Designing a minibinder against a Vibrio AraC family ligand-binding domain

The surface the binder covers is a patch of strands bordered by loops, with exposed aromatic and aliphatic side chains among scattered charges. It belongs to an AraC family ligand-binding domain-containing protein from Vibrio, and the binder is a helical miniprotein of 84 residues. All structures and effects described here are computed, and none has been tested by experiment.

Target sequence: MKPGYDFNAHLVAGLTPISKGNDLDFVIDRPNGMKGFIINLTVKGQGTVFHGDESFTVNEGDLLLFPTGVPHYYHRSEEAEDWYHRWIYFRPRAYWINRLKWENCINGVFITKGVHIDDQEKLELLFKQIEELSKQDEPYSDETDAQLVRAVTDSMQDEPA

Starting binder, the first baseline: RNEEEVESLIRLAGSSSSQVSFILSYVMAIVIDDDDDDDVDEEKMDRFFRLLEEAERAEEEGDSSTASSLRKEARSVLREIISR

This is the structural model for those sequences.
């Protein structure tokens, strides 16, 4: 058993605290995306996200959802001093993810603006709770799936980009 | 795979950064996702995590020489994990 760091092959969550010029201040460019899903919540500053020929900014309270295979291309906005974001990487079980009808979106990136979310404090708490669940040596649970369903549902409130 | 991202992670793992929790989470997500046909090498991942944790403890105790040596070893292990 690994002391202090449980390995969960299906769920990883964290906080990326980018400040201008620090070691984390680099471009993410994953043209084939990832096998898992990523949900990203901006908690400070601003990020710039690219999809196709378009770009979008995400500010405090904004959500991003990258379903499987959707390209990742983003960085801290050039005019922003920071971009802190919480993120959840997960491989969902099919019984619930297919019910959310995500796979027919050609653009694939979901951006939900924070003004469309009723309770930002509750949303950040959800991310923190999922991060705590990710540290447990339990690859799947009904509680974890329920929290992930809530996070995905919140991330799909706006039209995909 | 994005070689710039991988090289940045390797460089970060070898620095005296105090961002161990970020490094561990980020590397874990990348490694889990990039394992196309092989199981994640849990022994090497465990060793990588322990080296970073031990380096953080050494830094907290003021032993920067030990912390630097441990981070250098962690970078080498990470390179083995990613480069397989």
């Amino acid at each position: 058993m690994k002391p202090g760091y449980d390995f969960n092959a299906h769920l990883v969550a964290g906080l990326t605290p980018i400040s201008k010029g620090n070691d984390l201040d680099f471009v993410i460019d994953r043209p084939n995306g990832m096998k898992g899903f990523i949900i990203n919540l901006t908690v400070k500053g601003q990020g710039t996200v690219f999809h196709g020929d378009e770009s979008f900014t995400v500010n405090e309270g904004d959500l991003l959802l990258f379903p499987t295979g959707v390209p990742h291309y983003y960085h801290r906005s050039e005019e922003a001093e920071d971009w802190y974001h919480r993120w959840i990487y997960f491989r969902p079980r099919a019984y619930w993810i297919n019910r959310l009808k995500w796979e027919n979106c050609i653009n694939g990136v979901f951006i939900t603006k924070g003004v469309h979310i009723d309770d930002q404090e509750k949303l950040e708490l959800l991310f923190k709770q999922i991060e705590e669940l990710s540290k447990q040596d339990e690859p799947y649970s009904d509680e974890t799936d329920a929290q992930l369903v809530r996070a995905v549902t919140d991330s799909m409130q706006d039209e995909p980009a | 795979r994005n070689e710039e991202e991988v090289e940045s992670l390797i460089r970060l793992a070898g620095s005296s950064s105090s961002q161990v929790s970020f490094i561990l989470s980020y590397v874990m997500a990348i490694v889990i996702d990039d394992d196309d046909d092989d199981d994640v090498d849990e022994e090497k991942m465990d060793r990588f995590f322990r080296l970073l944790e031990e380096a953080e403890r050494a830094e907290e105790e003021g032993d920067s020489s030990t912390a630097s040596s441990l981070r250098k070893e962690a970078r080498s292990v990470l390179r083995e994990i990613i480069s397989r």

The binder's first helix lies against the target's Asp23, Leu24, Phe26 and Arg30. Its second crosses the target's Val12, Trp87 and Tyr89 and ends near Lys35, while its third reaches the target's Tyr5. Mutations are always in the binder, and each candidate is compared with the baseline, the best design so far.

1. Glu5Arg + Asp33Ala. The binder's Glu5 forms a salt bridge with the target's Arg30, and Asp33 hydrogen bonds to the target's Tyr89 and the backbone of Lys35 and Gly36. The pair is predicted to weaken binding, and no reliable pose emerges. Arginine would face a like charge and alanine has no side-chain acceptor, so either could be responsible.

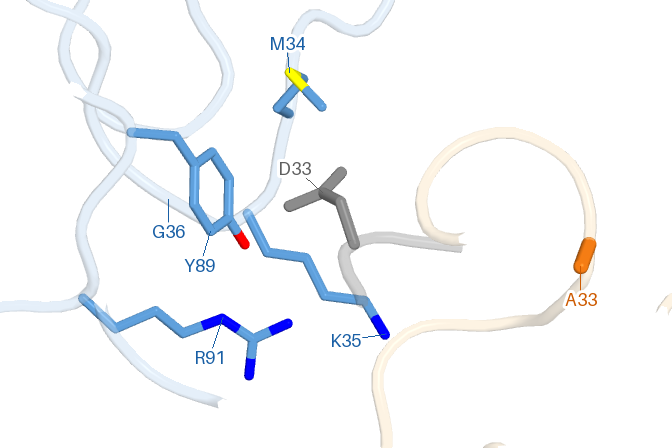
Asp33Ala overlaid on the baseline pose near the target's Lys35, Gly36 and Tyr89, with the old side chain gray, the new one orange and target residues blue. These views use one predicted model apiece and draw its polar contacts as dashes; some don't hold up in repeat predictions, and the text doesn't count them.

2. Asn2Ser + Glu5Arg + Asp35His. The binder's Asn2 hydrogen bonds to the backbone of the target's Asp29, Glu5 pairs with the target's Arg30, and Asp35 only grazes the target's Lys35. This is a predicted loss, with the binder's placement uncertain. The charge reversal is again a suspect, though serine may also be too short to replace asparagine.

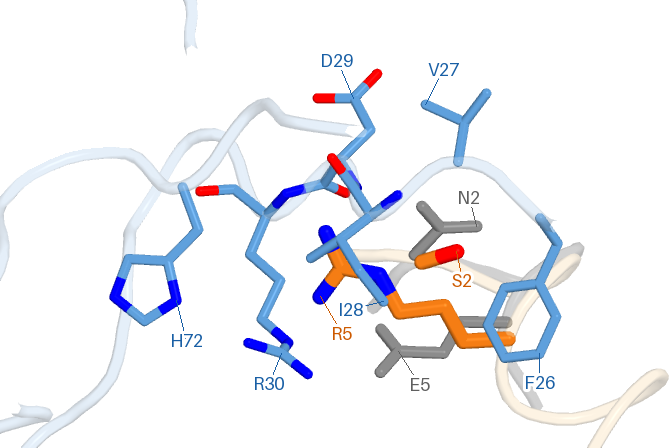
Glu5Arg and Asn2Ser overlaid on the baseline pose near the target's Asp29 and Arg30.

3. Phe22Met + Ile32Gly. On the binder's second helix, Phe22 rests against the target's Thr16 and Leu24, and Ile32 against its Phe7 and Ala9. The predicted loss is large and leaves no dependable pose. Glycine removes a hydrophobic side chain and tends to destabilize helices, but its effect cannot be separated from the methionine's.

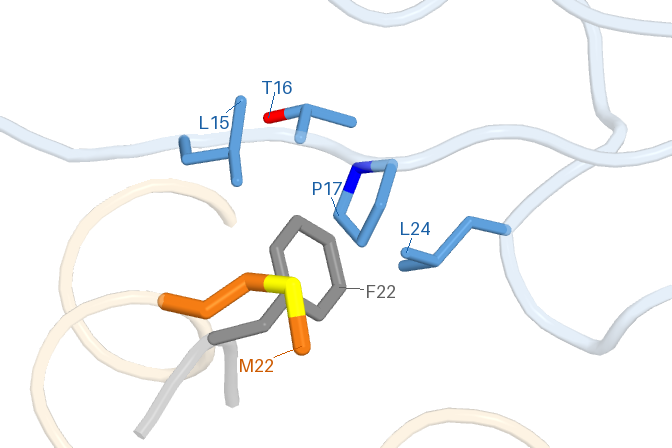
Phe22Met beside the target's Leu15, Thr16, Pro17 and Leu24.

4. Glu5Gln + Glu53Ser. The binder's Glu5 is the partner of the target's Arg30, while Glu53 makes no consistent contact. The candidate is predicted to weaken binding and cannot be placed with confidence. Glutamine keeps glutamate's shape without its charge, which suggests the charge matters, although the serine could act indirectly.

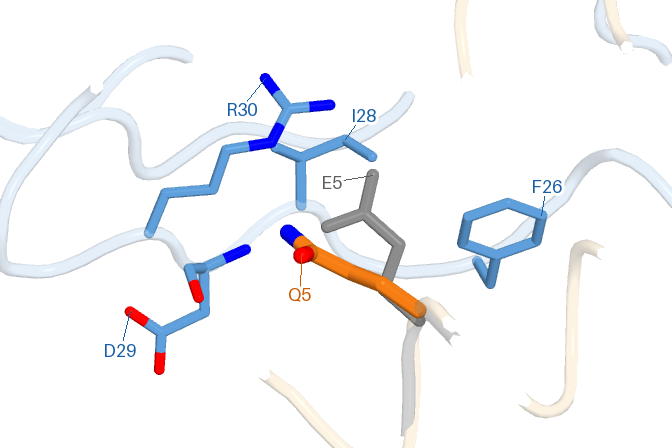
Glu5Gln overlaid on the baseline pose near the target's Ile28, Asp29 and Arg30.

5. Gln19Trp + Phe22Tyr. Both original binder residues lean on the target's Leu24, and Phe22 also meets its Thr16. A predicted loss follows, with no trustworthy pose. Tryptophan may be too bulky for this loop position, but there are no contacts to test that idea against.

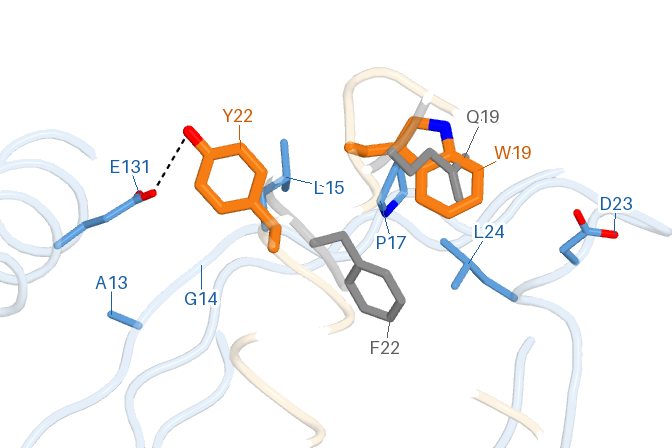
Gln19Trp and Phe22Tyr near the target's Leu15, Pro17, Asp23 and Leu24.

6. Glu5Ile + Ile32Val. These replace the binder's salt bridge partner for the target's Arg30 and its cover for the target's Phe7 and Ala9. Binding is predicted to weaken, and the pose is unresolved. Isoleucine cannot pair with arginine, and valine has a shorter reach, so both may contribute.

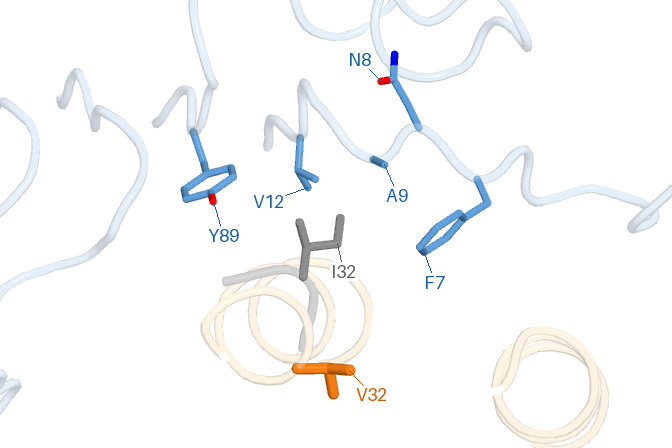
Ile32Val overlaid on the baseline pose near the target's Phe7, Ala9 and Val12.

7. Phe22Tyr + Phe49Ala + Glu53Asn. The binder's Phe22 sits on the target's Thr16 and Leu24, Phe49 sits on its Tyr5, and Glu53 has no steady partner. Together they are predicted to strengthen binding and become the baseline. Tyr22 keeps the same neighbors, Ala49 hardly reaches the target's Tyr5, and Asn53 stays clear. The binder's Ser15 gains a hydrogen bond to the target's Asp23, while its Tyr26 loses one to Arg30. These contacts do not readily explain the gain. Tyrosine is evidently acceptable here, which casts more suspicion on the tryptophan in candidate 5.

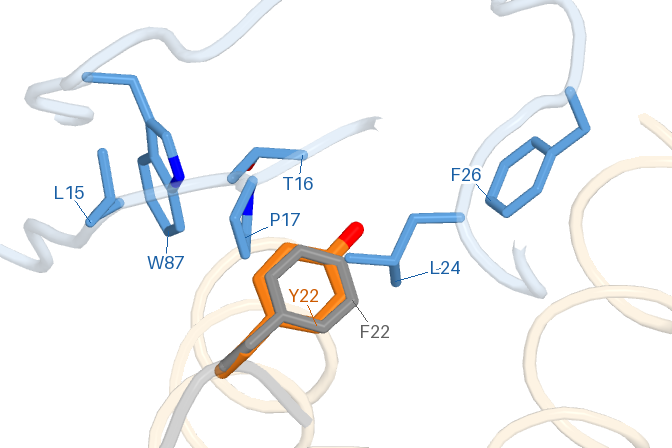
Phe22Tyr among the target's Leu15, Thr16, Pro17 and Leu24.

8. Tyr22Thr. The binder's Tyr22 lies against the target's Thr16 and Leu24. This single mutation gives a predicted gain and is carried forward. Thr22 keeps both contacts and adds a hydrogen bond to the backbone of the target's Leu15. The binder's Gln19 returns to the target's Leu24, while its Leu12 and Ala29 lose contact with the target's Leu24 and Trp87, respectively. The likely advantage is a hydroxyl held close to the helix, where it can meet the target's backbone as the longer side chains apparently cannot.

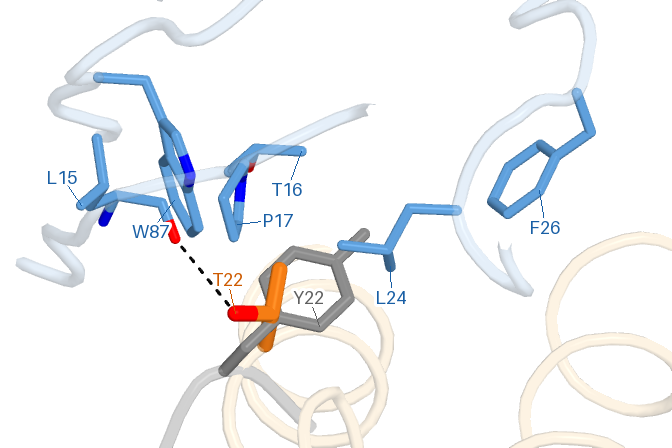
Tyr22Thr beside the target's Leu15, Thr16 and Leu24.

9. Glu5Lys + Ser16His. The binder's Glu5 pairs with the target's Arg30, and Ser16 touches the target's Asp23. Binding is predicted to weaken sharply, with no credible pose. Lysine probably turns an attraction into a repulsion, and histidine may crowd the loop.

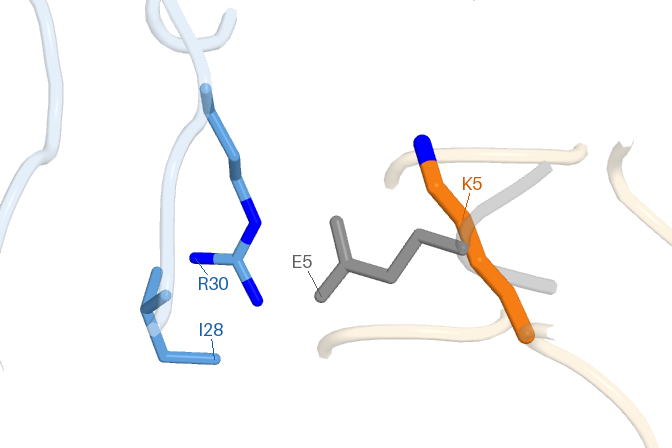
Glu5Lys overlaid on the baseline pose near the target's Ile28 and Arg30.

10. Glu42Gln + Arg50Lys. From the binder's third helix, Glu42 brushes the target's Phe7 and Arg50 brushes its Asp6. Predicted binding is essentially unchanged, so the baseline stays. Gln42 now lies against the target's Tyr5, and Lys50 forms a salt bridge with its Asp6. Such peripheral contacts may bring little because water competes for them.

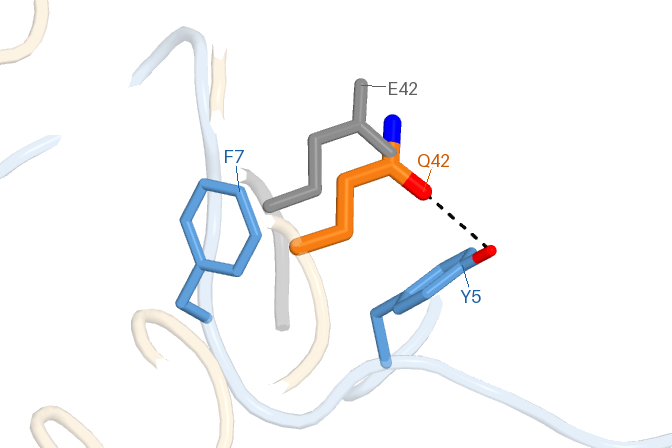
Glu42Gln beside the target's Tyr5 and Phe7.

11. Leu12Gln + Ile30Val + Asp33Pro. In this baseline the binder's Leu12 touches the target's Phe26, Ile30 touches its Met34, and Asp33 bonds to its Lys35, Gly36 and Tyr89. The result is a large predicted loss without a settled pose. Proline removes the carboxylate and could distort the helix end, while the other mutations reduce hydrophobic surface.

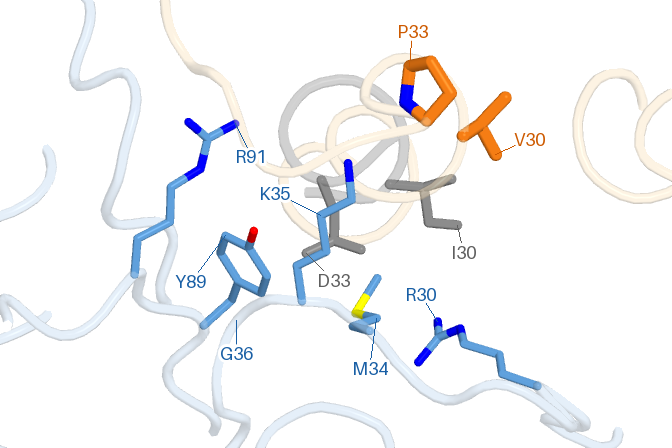
Asp33Pro and Ile30Val overlaid on the baseline pose near the target's Met34, Lys35 and Tyr89.

12. Asp33Val + Met45Leu + Asn53Arg. The binder's Asp33 holds the target's Lys35 loop and Tyr89, Met45 rests on the target's Phe7, and Asn53 skims its Lys135. This candidate is predicted to weaken binding greatly, and its placement is unreliable. Valine cannot replace aspartate's hydrogen bonds, a plausible cause, though arginine also brings a positive charge near a lysine.

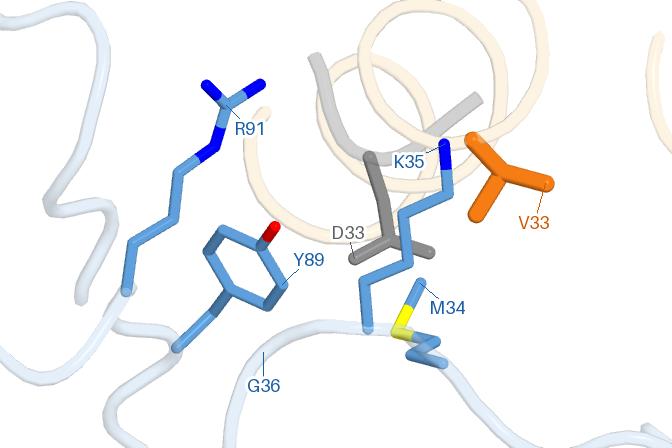
Asp33Val overlaid on the baseline pose near the target's Lys35, Gly36 and Tyr89.

13. Ser18Phe + Asp46Arg. The binder's Ser18 has no lasting contact, and Asp46 touches the target's Phe7 while sitting near the like charge of its Asp6. The pair brings a predicted gain and becomes the baseline. Phe18 spreads over the target's Pro17, Asn22, Asp23 and Leu24, while Arg46 only grazes its Tyr5 and Phe7. The binder's Leu12 and Tyr26 take over from Gln19 and Thr22 on the target's Leu24, and Thr22 trades the target's Thr16 for Pro17. Added burial and relief of repulsion could both help, and this candidate does not separate them.

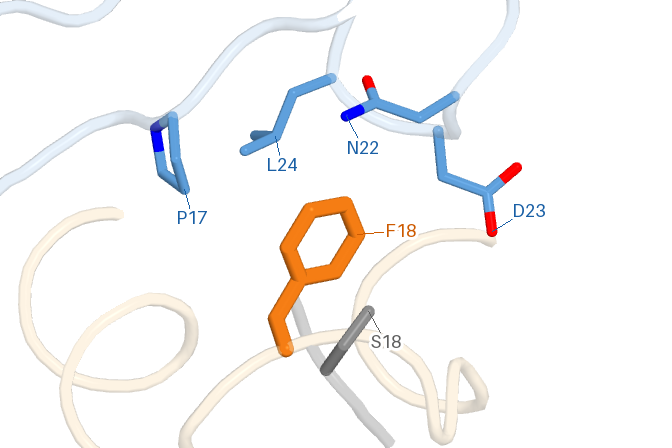
Ser18Phe against the target's Pro17, Asn22, Asp23 and Leu24.

14. Ile30Val + Asp33Leu + Asp34Tyr. The binder's Ile30 lightly touches the target's Arg30 and Met34, Asp33 bonds to its Lys35, Gly36 and Tyr89, and Asp34 just reaches its Lys35. The predicted loss is large. Leu33 lies against the target's Arg30 and Met34 with the hydrogen bonds gone, Val30 merely grazes Arg30, and Tyr34 finds no steady partner. The binder's Ala29 leaves the target's Val12 and Tyr89, and its Met28 leaves Tyr5. New contacts, including salt bridges from the binder's Asp38 to the target's Lys35 and Arg91, do not compensate. Losing Asp33 probably unseats the helix, in keeping with its earlier replacements.

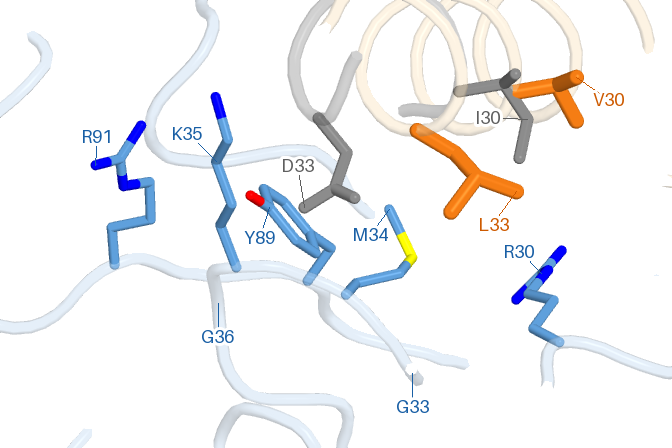
Asp33Leu and Ile30Val near the target's Arg30, Met34, Lys35 and Tyr89.

15. Arg11Pro + Leu12Ala. The binder's Arg11 lies against the target's Asp23, and Leu12 against its Leu24. Binding is predicted to weaken severely, and no convincing pose remains. Proline probably disrupts the first helix, while alanine gives up much of leucine's hydrophobic surface.

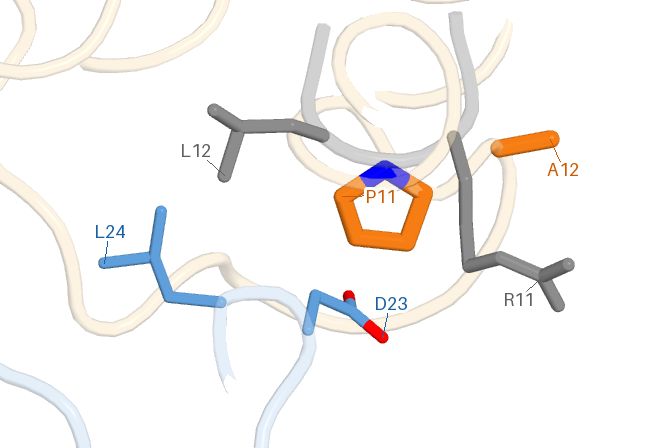
Arg11Pro and Leu12Ala overlaid on the baseline pose near the target's Asp23 and Leu24.

The best design overall is candidate 13, which differs from the start by Ser18Phe + Phe22Thr + Asp46Arg + Phe49Ala + Glu53Asn. It has a confidently modelled interface and a large predicted gain over the starting binder.

Final binder: RNEEEVESLIRLAGSSSFQVSTILSYVMAIVIDDDDDDDVDEEKMRRFARLLNEAERAEEEGDSSTASSLRKEARSVLREIISR

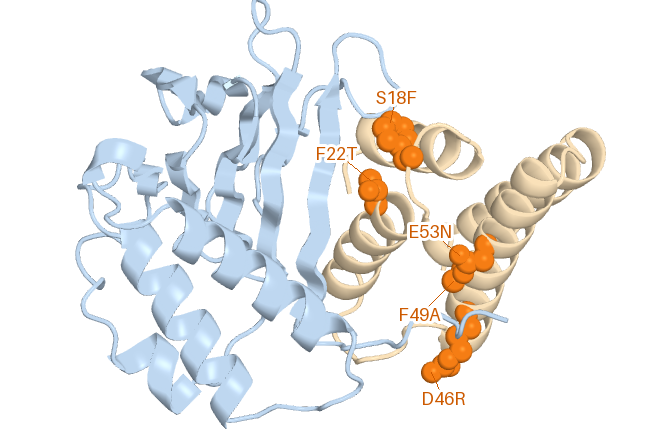
The whole final complex, with the target pale blue, the binder pale orange and side chains that differ from the start as orange spheres.

The predictions favor a hydrophobic center held between polar anchors. The binder's Ser25, Met28, Ala29 and Ile32 cover the target's Phe7, Ala9, Val12, Trp87 and Tyr89. On either side, the binder's Glu5 pairs with the target's Arg30, and its Asp33 bonds to the target's Tyr89 and the backbone of Lys35 and Gly36. Every candidate replacing either acid is a predicted loss, though neither was changed alone.

Around the target's Leu15 to Leu24, the predictions favor threonine at binder position 22, the only mutation tested by itself, and leucine at 12. They also favor phenylalanine at binder position 18 together with arginine in place of aspartate at 46, near the target's Asp6. The binder's third helix seems more forgiving, as it can give up Phe49. The changes to avoid appear to be positive or neutral residues at binder position 5, nonpolar ones at 33, smaller ones at 12 or 32, and proline in the contacting helices.